Antibody Fv variants against Para-Rep C1

The target is Para-Rep C1, the CRESS-DNA virus Rep endonuclease domain from Faba bean necrotic yellows C1 alphasatellite.

Target sequence: MACSNWVFTRNFQGALPLLSFDERVQYAVWQHERGTHDHIQGVIQLKKKARFSTVKEIIGGNPHVEKMKGTIEEASAYVQKEETRVAGPWSYGDL

Starting Fv, numbered sequentially along each chain: VH: EVQLVQSGAEVKKPGESLKISCKGSGYTSGFDEIGWVRQMPGKGLEWMGMIKEYFNTPYYSEKFKVQVTISADKSISTAYLQWSSLKASDTAMYYCARYDFPSSNPLYYWGQGTLVTVSS VL: DIVMTQTPLSLSVTPGQPASISCRSSQSLVTSSGNTMLHWYLQKPGQSPQLLIYEVSNRASGVPDRFSGSGSGTDFTLKISRVEAEDVGVYYCMQTVRYPHTFGQGTKVEIK

The predicted pose of the binder on its target:
Amino acid sequence: MACSNWVFTRNFQGALPLLSFDERVQYAVWQHERGTHDHIQGVIQLKKKARFSTVKEIIGGNPHVEKMKGTIEEASAYVQKEETRVAGPWSYGDL
Amino acid sequence: EVQLVQSGAEVKKPGESLKISCKGSGYTSGFDEIGWVRQMPGKGLEWMGMIKEYFNTPYYSEKFKVQVTISADKSISTAYLQWSSLKASDTAMYYCARYDFPSSNPLYYWGQGTLVTVSS
Amino acid sequence: DIVMTQTPLSLSVTPGQPASISCRSSQSLVTSSGNTMLHWYLQKPGQSPQLLIYEVSNRASGVPDRFSGSGSGTDFTLKISRVEAEDVGVYYCMQTVRYPHTFGQGTKVEIK
């Protein structure tokens, strides 16, 4: 199902992945968190609607992705919560 | 209004598995964070961990990290606390509680508690 | 982990008199944005805990104004200006600045 606004979780082991994006992305914000395992938790807004497979390819690292619920402003604030942050937040683009 | 309804009391034997639930309703933000709190008989409150239901990502107190599993099914607004092998020392009242998003983040809304009794 | 230490652990109060409970944290509870994430709860006999005070000094909805909170950094106080029979129970401080979140060991308040 095609959508422009997504939330994602990208698990990793070892070195923190460096995420970079191109002109397909309008806005993204993400940070390093540590629950059961280390992960990147973030939101991404595309310039054009895309399907799951395209969104996963843009983010990399075989992420879990879901269509965003709520507003981009609410989701952006939520993924930037300090109490769960190990490192970051980092951002790309503008709302 | 936010409501948290927990599953009923459990009487178990050592070594048995158990999964208790916390069903929420009245949520408005979609960014639900559910914490689990243990209270052993006659003792204080202990934070066990929490889950970001939206992302299905749990966070644990080190004491409980290998003892329990925290999970959620956001399609039915339900969080779970489970043990693979209960011990007598797991006898306690278990509360779920919802954090107040976005600003102060206290445990604001509390379930009624689930009493778990583990005895031979 | 941030250790939360309450004093006293038990308090026996004559009705109508004031009560004061201290909570000390092992680390600062101030976020990078300047908020102090210290909260107070009351657990009445046989009940679930209930939020009394959030962020040091803000009363939760429905909490009487005889309850007040103060403090900064690592030292905090809950005061009850006039203790009533319905105030009996165990009071807990809690920090939410950093995971794992932690409670104090509790202060039992009873009427003598």

All structures and binding effects here are computed predictions, with no experimental measurements behind them.

1. The first variant combines heavy T57K in CDR-H2 with heavy N105D in CDR-H3. The starting Fv cannot be placed reliably on the target, so neither old residue has known partners. The result is a predicted loss of affinity. The variant's placement is also uncertain, leaving no contacts to explain the drop, and the start remains the baseline.

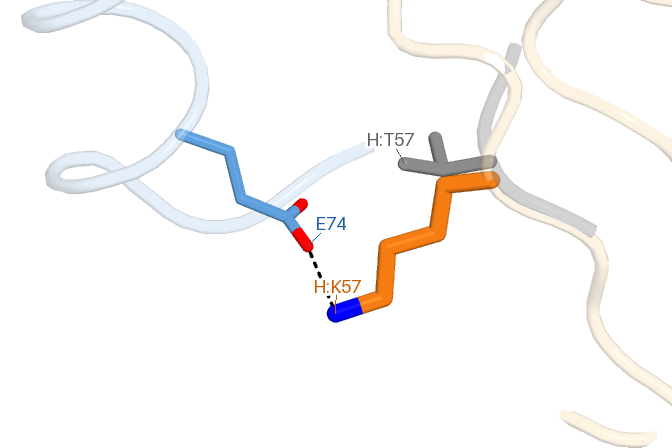
Heavy T57K with target E74, the old binder laid onto the new pose, showing the old side chain in gray, the new one in orange and the target residue in blue. Each close-up shows one of several predicted models, with close polar atoms joined by dashes; the text goes by what most predictions agree on, which may be fewer bonds.

2. Light T31D in CDR-L1 comes with light Y99V in CDR-L3, again with no dependable picture of the old contacts. Introduced into the baseline, the pair produces a large gain in predicted binding. Light V99 rests against target T84 and forms a backbone-to-backbone hydrogen bond with target E83. The smaller side chain may let the loop come close enough for that pairing. Light D31 looks less comfortable beside the like charge of target E82, but this variant cannot separate the two effects. Both edits carry forward.

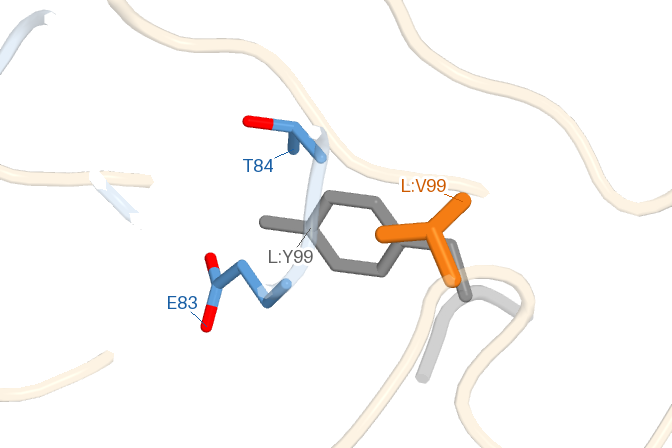
Light Y99V with target E83 and T84.

3. Next are heavy D32N and E33D in CDR-H1, plus heavy F101W in CDR-H3. All three old residues touch target Y78, heavy D32 through a backbone hydrogen bond. Heavy E33 also forms a salt bridge with target K81 and lies near the acidic target E83. Following these edits, the Fv is predicted to bind much more strongly, and all three are kept. Heavy D33 retains the glutamate's contacts and adds a hydrogen bond to target Y78, while heavy W101 spreads across target A77, Y78 and K81. Heavy N32 has no stable partner, and heavy F31 leaves target G70. A closer fit around target Y78 is a plausible explanation, though no single edit can take the credit.

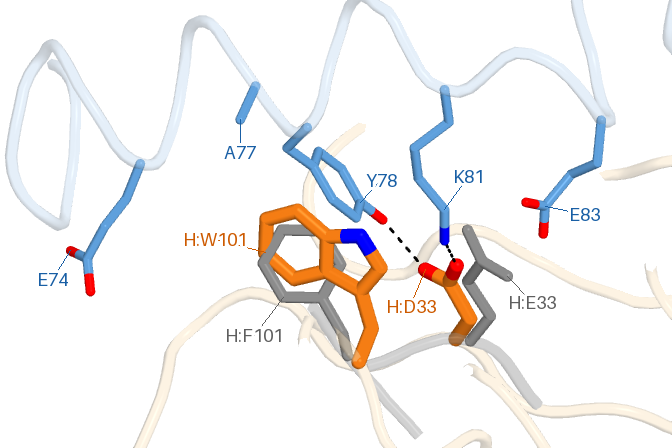
Heavy E33D and F101W with target E74, A77, Y78, K81 and E83.

4. Light R98H replaces a CDR-L3 arginine that only grazes target E82, E83 and R85. Predicted affinity falls sharply, so the arginine stays. The histidine still brushes both glutamates, but heavy T57 loses its contacts with target H39 and Q41, and heavy Y59 loses its hydrogen bond to target H39. Arginine's positive charge may help orient the Fv over this acidic patch, which a mostly neutral histidine would do poorly.

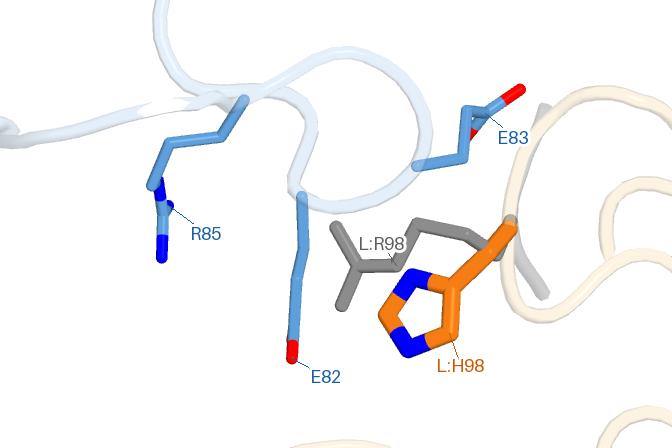
Light R98H with target E82, E83 and R85.

5. Heavy T57K is now paired with heavy P58A in CDR-H2. The threonine lies against target H39 and hydrogen-bonds to target Q41, while the proline skims target G35 and T36. In the baseline, these edits produce a large loss in computed binding and are dropped. The complex can no longer be modelled with confidence. Lysine may be too long for the threonine's site, and removing proline may loosen the loop, but neither idea is tested alone.

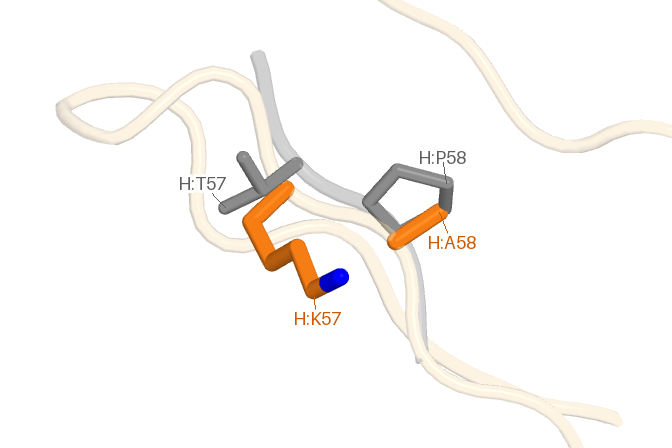
Heavy T57K and P58A, the old binder laid onto the new pose, with no target residue near enough to draw.

6. Heavy D33Q removes the CDR-H1 carboxylate that hydrogen-bonds to target Y78 and pairs with target K81. After this edit, the Fv is expected to bind more weakly, so the aspartate stays. Glutamine hydrogen-bonds to target K81 and E83 but gives up the salt bridge and its own contacts with target Y78. Nearby, heavy N32 and K52 gain contacts while heavy Y54 and Y59 lose some. The short acid seems worth having despite possible repulsion from target E83.

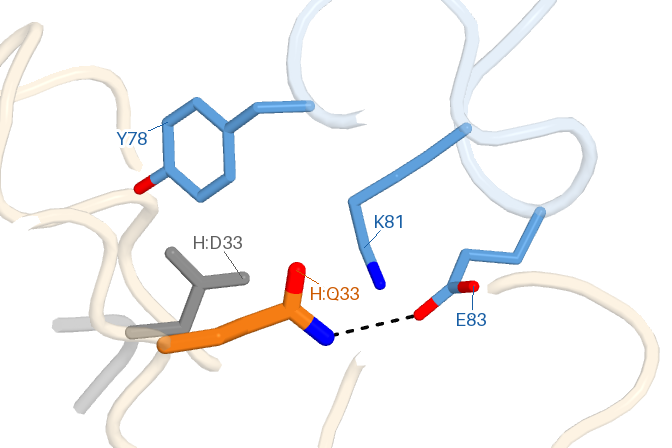
Heavy D33Q with target Y78, K81 and E83.

7. Heavy N105T changes a CDR-H3 asparagine that hydrogen-bonds to target E83. Predicted affinity is about level, and the baseline stands. Threonine makes no lasting contact, while heavy K65 and light R98 gain hydrogen bonds to the backbone of target G35 and R85, respectively. Either the asparagine's bond is worth little or the new ones make up for it.

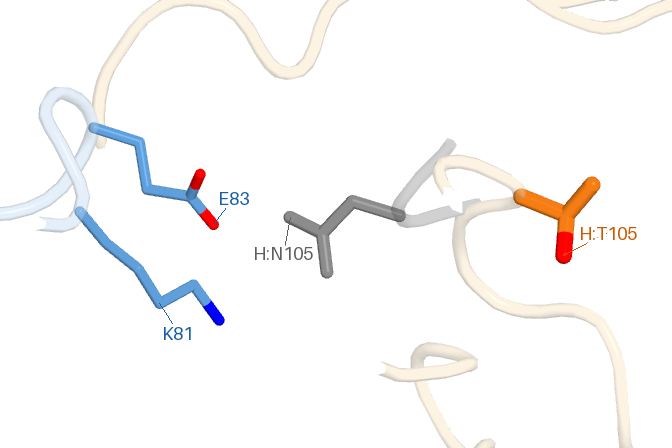
Heavy N105T with target K81 and E83.

8. Heavy Y99Q replaces a CDR-H3 tyrosine that has no consistent contact with the target. Introduced into the baseline, it produces a gain in predicted binding and is kept. Glutamine only just reaches target K81 and E83. Heavy Y59 gains a hydrogen bond to target Q41 and heavy K65 gains one to the backbone of target G35, while heavy N105 loses its bond to target E83. The benefit is probably indirect, with removal of the bulky ring letting the surrounding loops settle.

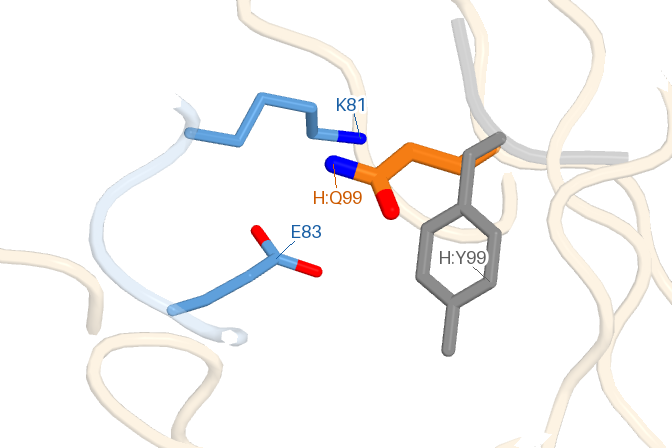
Heavy Y99Q with target K81 and E83.

9. Light V97L lengthens a CDR-L3 side chain in marginal contact with target E83. Following the edit, the Fv is predicted to bind about as strongly as before, so valine stays. Leucine merely grazes target E82 and E83. Heavy N105 and light R98 gain contacts with those glutamates, while light V99 loses its packing against target E83. Extra hydrocarbon seems to offer little beside this charged patch.

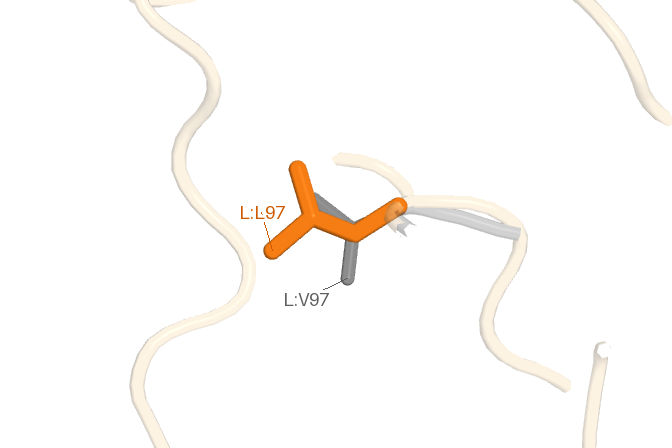
Light V97L, with no target residue near enough to draw.

10. Heavy G30P changes a CDR-H1 glycine that has no regular partner on the target. The variant shows a slight predicted gain in affinity and becomes the baseline. Proline sits against target K69. That added contact, a stiffer loop, or both could account for the small improvement.

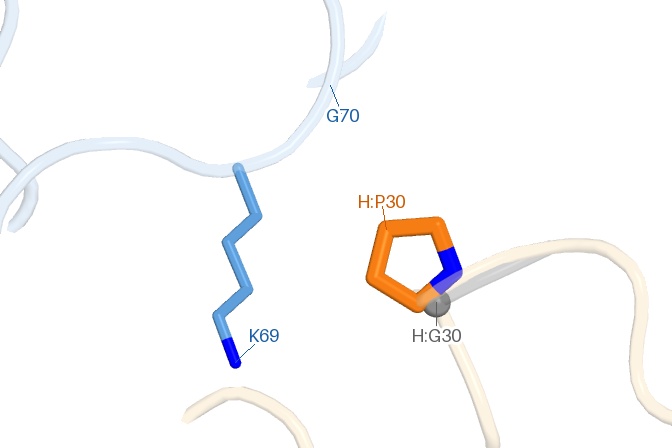
Heavy G30P with target K69 and G70.

11. Heavy K52Y replaces a CDR-H2 lysine that forms a salt bridge with target E33, hydrogen-bonds to target Q41 and T84, and lies against target Y78 and T84. Placed in the baseline, it produces a loss in modelled binding and is not kept. Tyrosine contacts target K81, E83 and T84, with a hydrogen bond to the glutamate. Although other contacts appear elsewhere, the lysine's salt bridge is gone, as are the heavy D33 bridge to target K81 and the heavy T57 bond to target Q41. This polar site apparently suits a slender cation better than a ring.

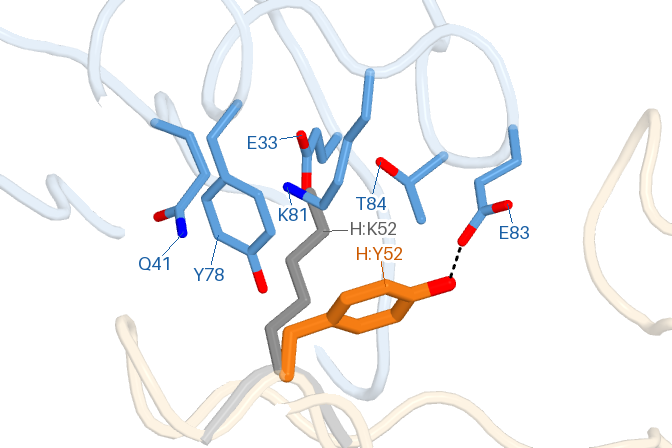
Heavy K52Y with target E33, Q41, Y78, K81, E83 and T84.

12. Heavy Q99T and W101E change CDR-H3 together. The glutamine brushes target E83, and the tryptophan covers target A77, Y78 and K81. With these edits, the Fv is predicted to bind more weakly, and neither carries forward. Threonine scarcely reaches target K81, and glutamate finds no stable partner. CDR-H1 contacts also shift, with heavy D33 no longer packed against target Y78. Losing the aromatic surface is a likely cause, though the threonine may contribute.

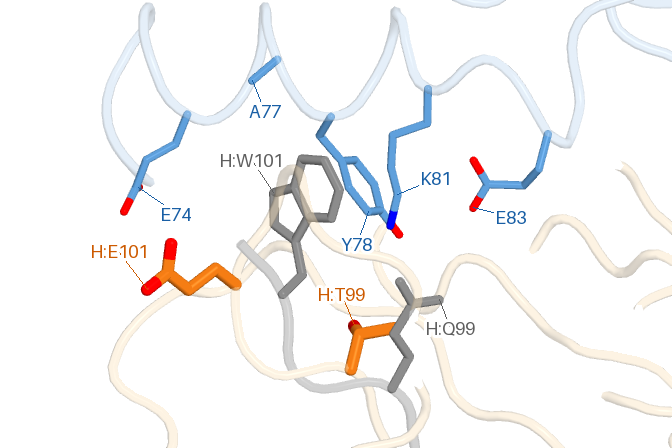
Heavy W101E and Q99T with target E74, A77, Y78, K81 and E83.

13. Heavy W101F and light D31T restore two starting residues. The tryptophan lies across target A77, Y78 and K81, and the aspartate sits near target E82. Predicted affinity is roughly unchanged, so the baseline holds. Phenylalanine covers the same residues, threonine meets target E82 without charge repulsion, and heavy Q99 gains a hydrogen bond to target E83. Either ring seems adequate. The earlier gains may therefore owe more to the edits that accompanied heavy W101 and light D31, although opposing effects could be cancelling here.

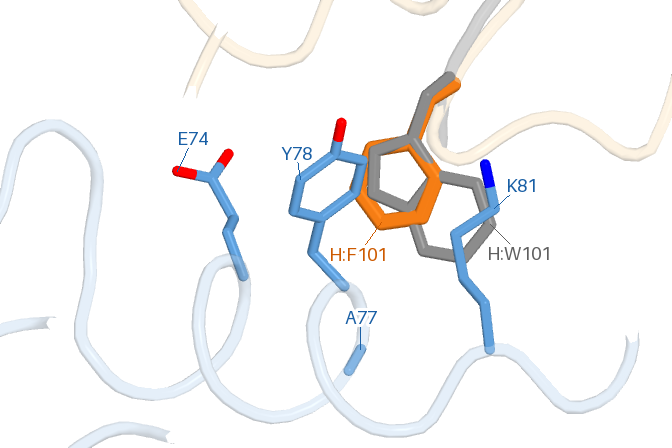
Heavy W101F with target E74, A77, Y78 and K81.

14. Heavy Q99K puts a positive charge in CDR-H3 where glutamine lightly touches target E83. Introduced into the baseline, it produces no clear change in predicted binding, and glutamine stays. Lysine forms a salt bridge with target E83 but also approaches target K81, so attraction and repulsion may offset each other. Heavy F55 and T57 also pick up packing against target F8 and T9, respectively.

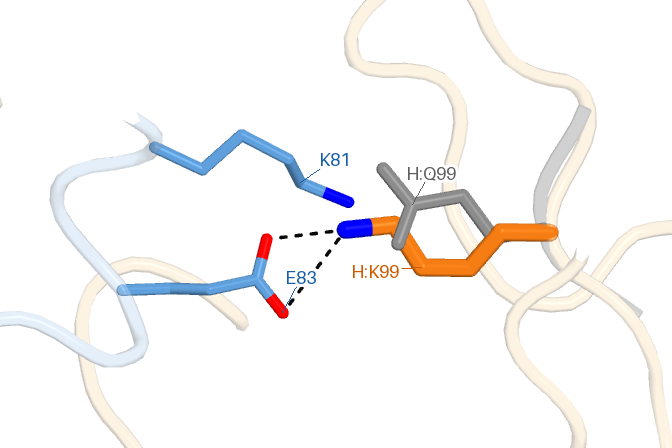
Heavy Q99K with target K81 and E83.

The best design overall is variant 10, predicted to bind far better than the start. It carries heavy G30P, D32N, E33D, Y99Q and F101W, together with light T31D and Y99V.

Final sequence: VH: EVQLVQSGAEVKKPGESLKISCKGSGYTSPFNDIGWVRQMPGKGLEWMGMIKEYFNTPYYSEKFKVQVTISADKSISTAYLQWSSLKASDTAMYYCARQDWPSSNPLYYWGQGTLVTVSS VL: DIVMTQTPLSLSVTPGQPASISCRSSQSLVDSSGNTMLHWYLQKPGQSPQLLIYEVSNRASGVPDRFSGSGSGTDFTLKISRVEAEDVGVYYCMQTVRVPHTFGQGTKVEIK

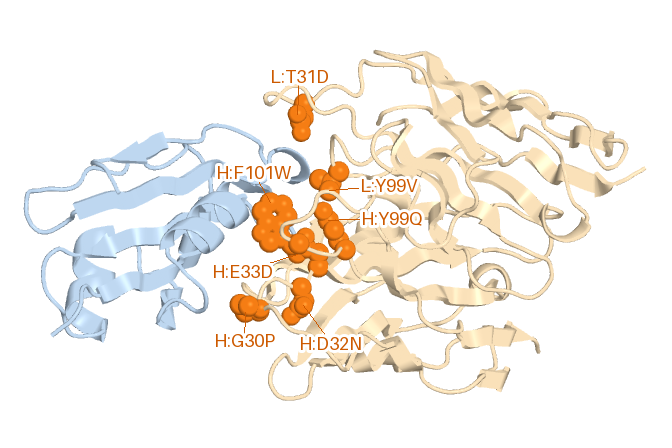
The whole final complex, with the target in pale blue, the binder in pale orange and the side chains that differ from the start as orange spheres.

The final interface is modelled with confidence, and the predictions favor aromatic side chains around target Y78. Heavy F31, Y54, F55 and W101 all pack there. Only the last was varied, and phenylalanine appears to serve about as well. Beside them, the predictions favor a short acid at heavy 33 for target K81 and a lysine at heavy 52 for target E33. Heavy T57 and Y59 add hydrogen bonds around target H39 and Q41, and heavy K74 in the framework pairs with target E66.

Along target E82 to T84, the favored arrangement has arginine at light 98 and a compact valine at light 99, with hydrogen bonds from light S32 and H101. Glutamine or lysine at heavy 99 is preferable to tyrosine, and proline at heavy 30 helps slightly.

The predictions argue against glutamine at heavy 33, tyrosine at heavy 52 and histidine at light 98, each of which gives up a charge. Lysine at heavy 57 and glutamate at heavy 101 also look risky, though each appears only alongside another edit. Because target K81 and E83 lie close together, a new charge that attracts one can repel the other, so an added salt bridge there need not improve predicted binding.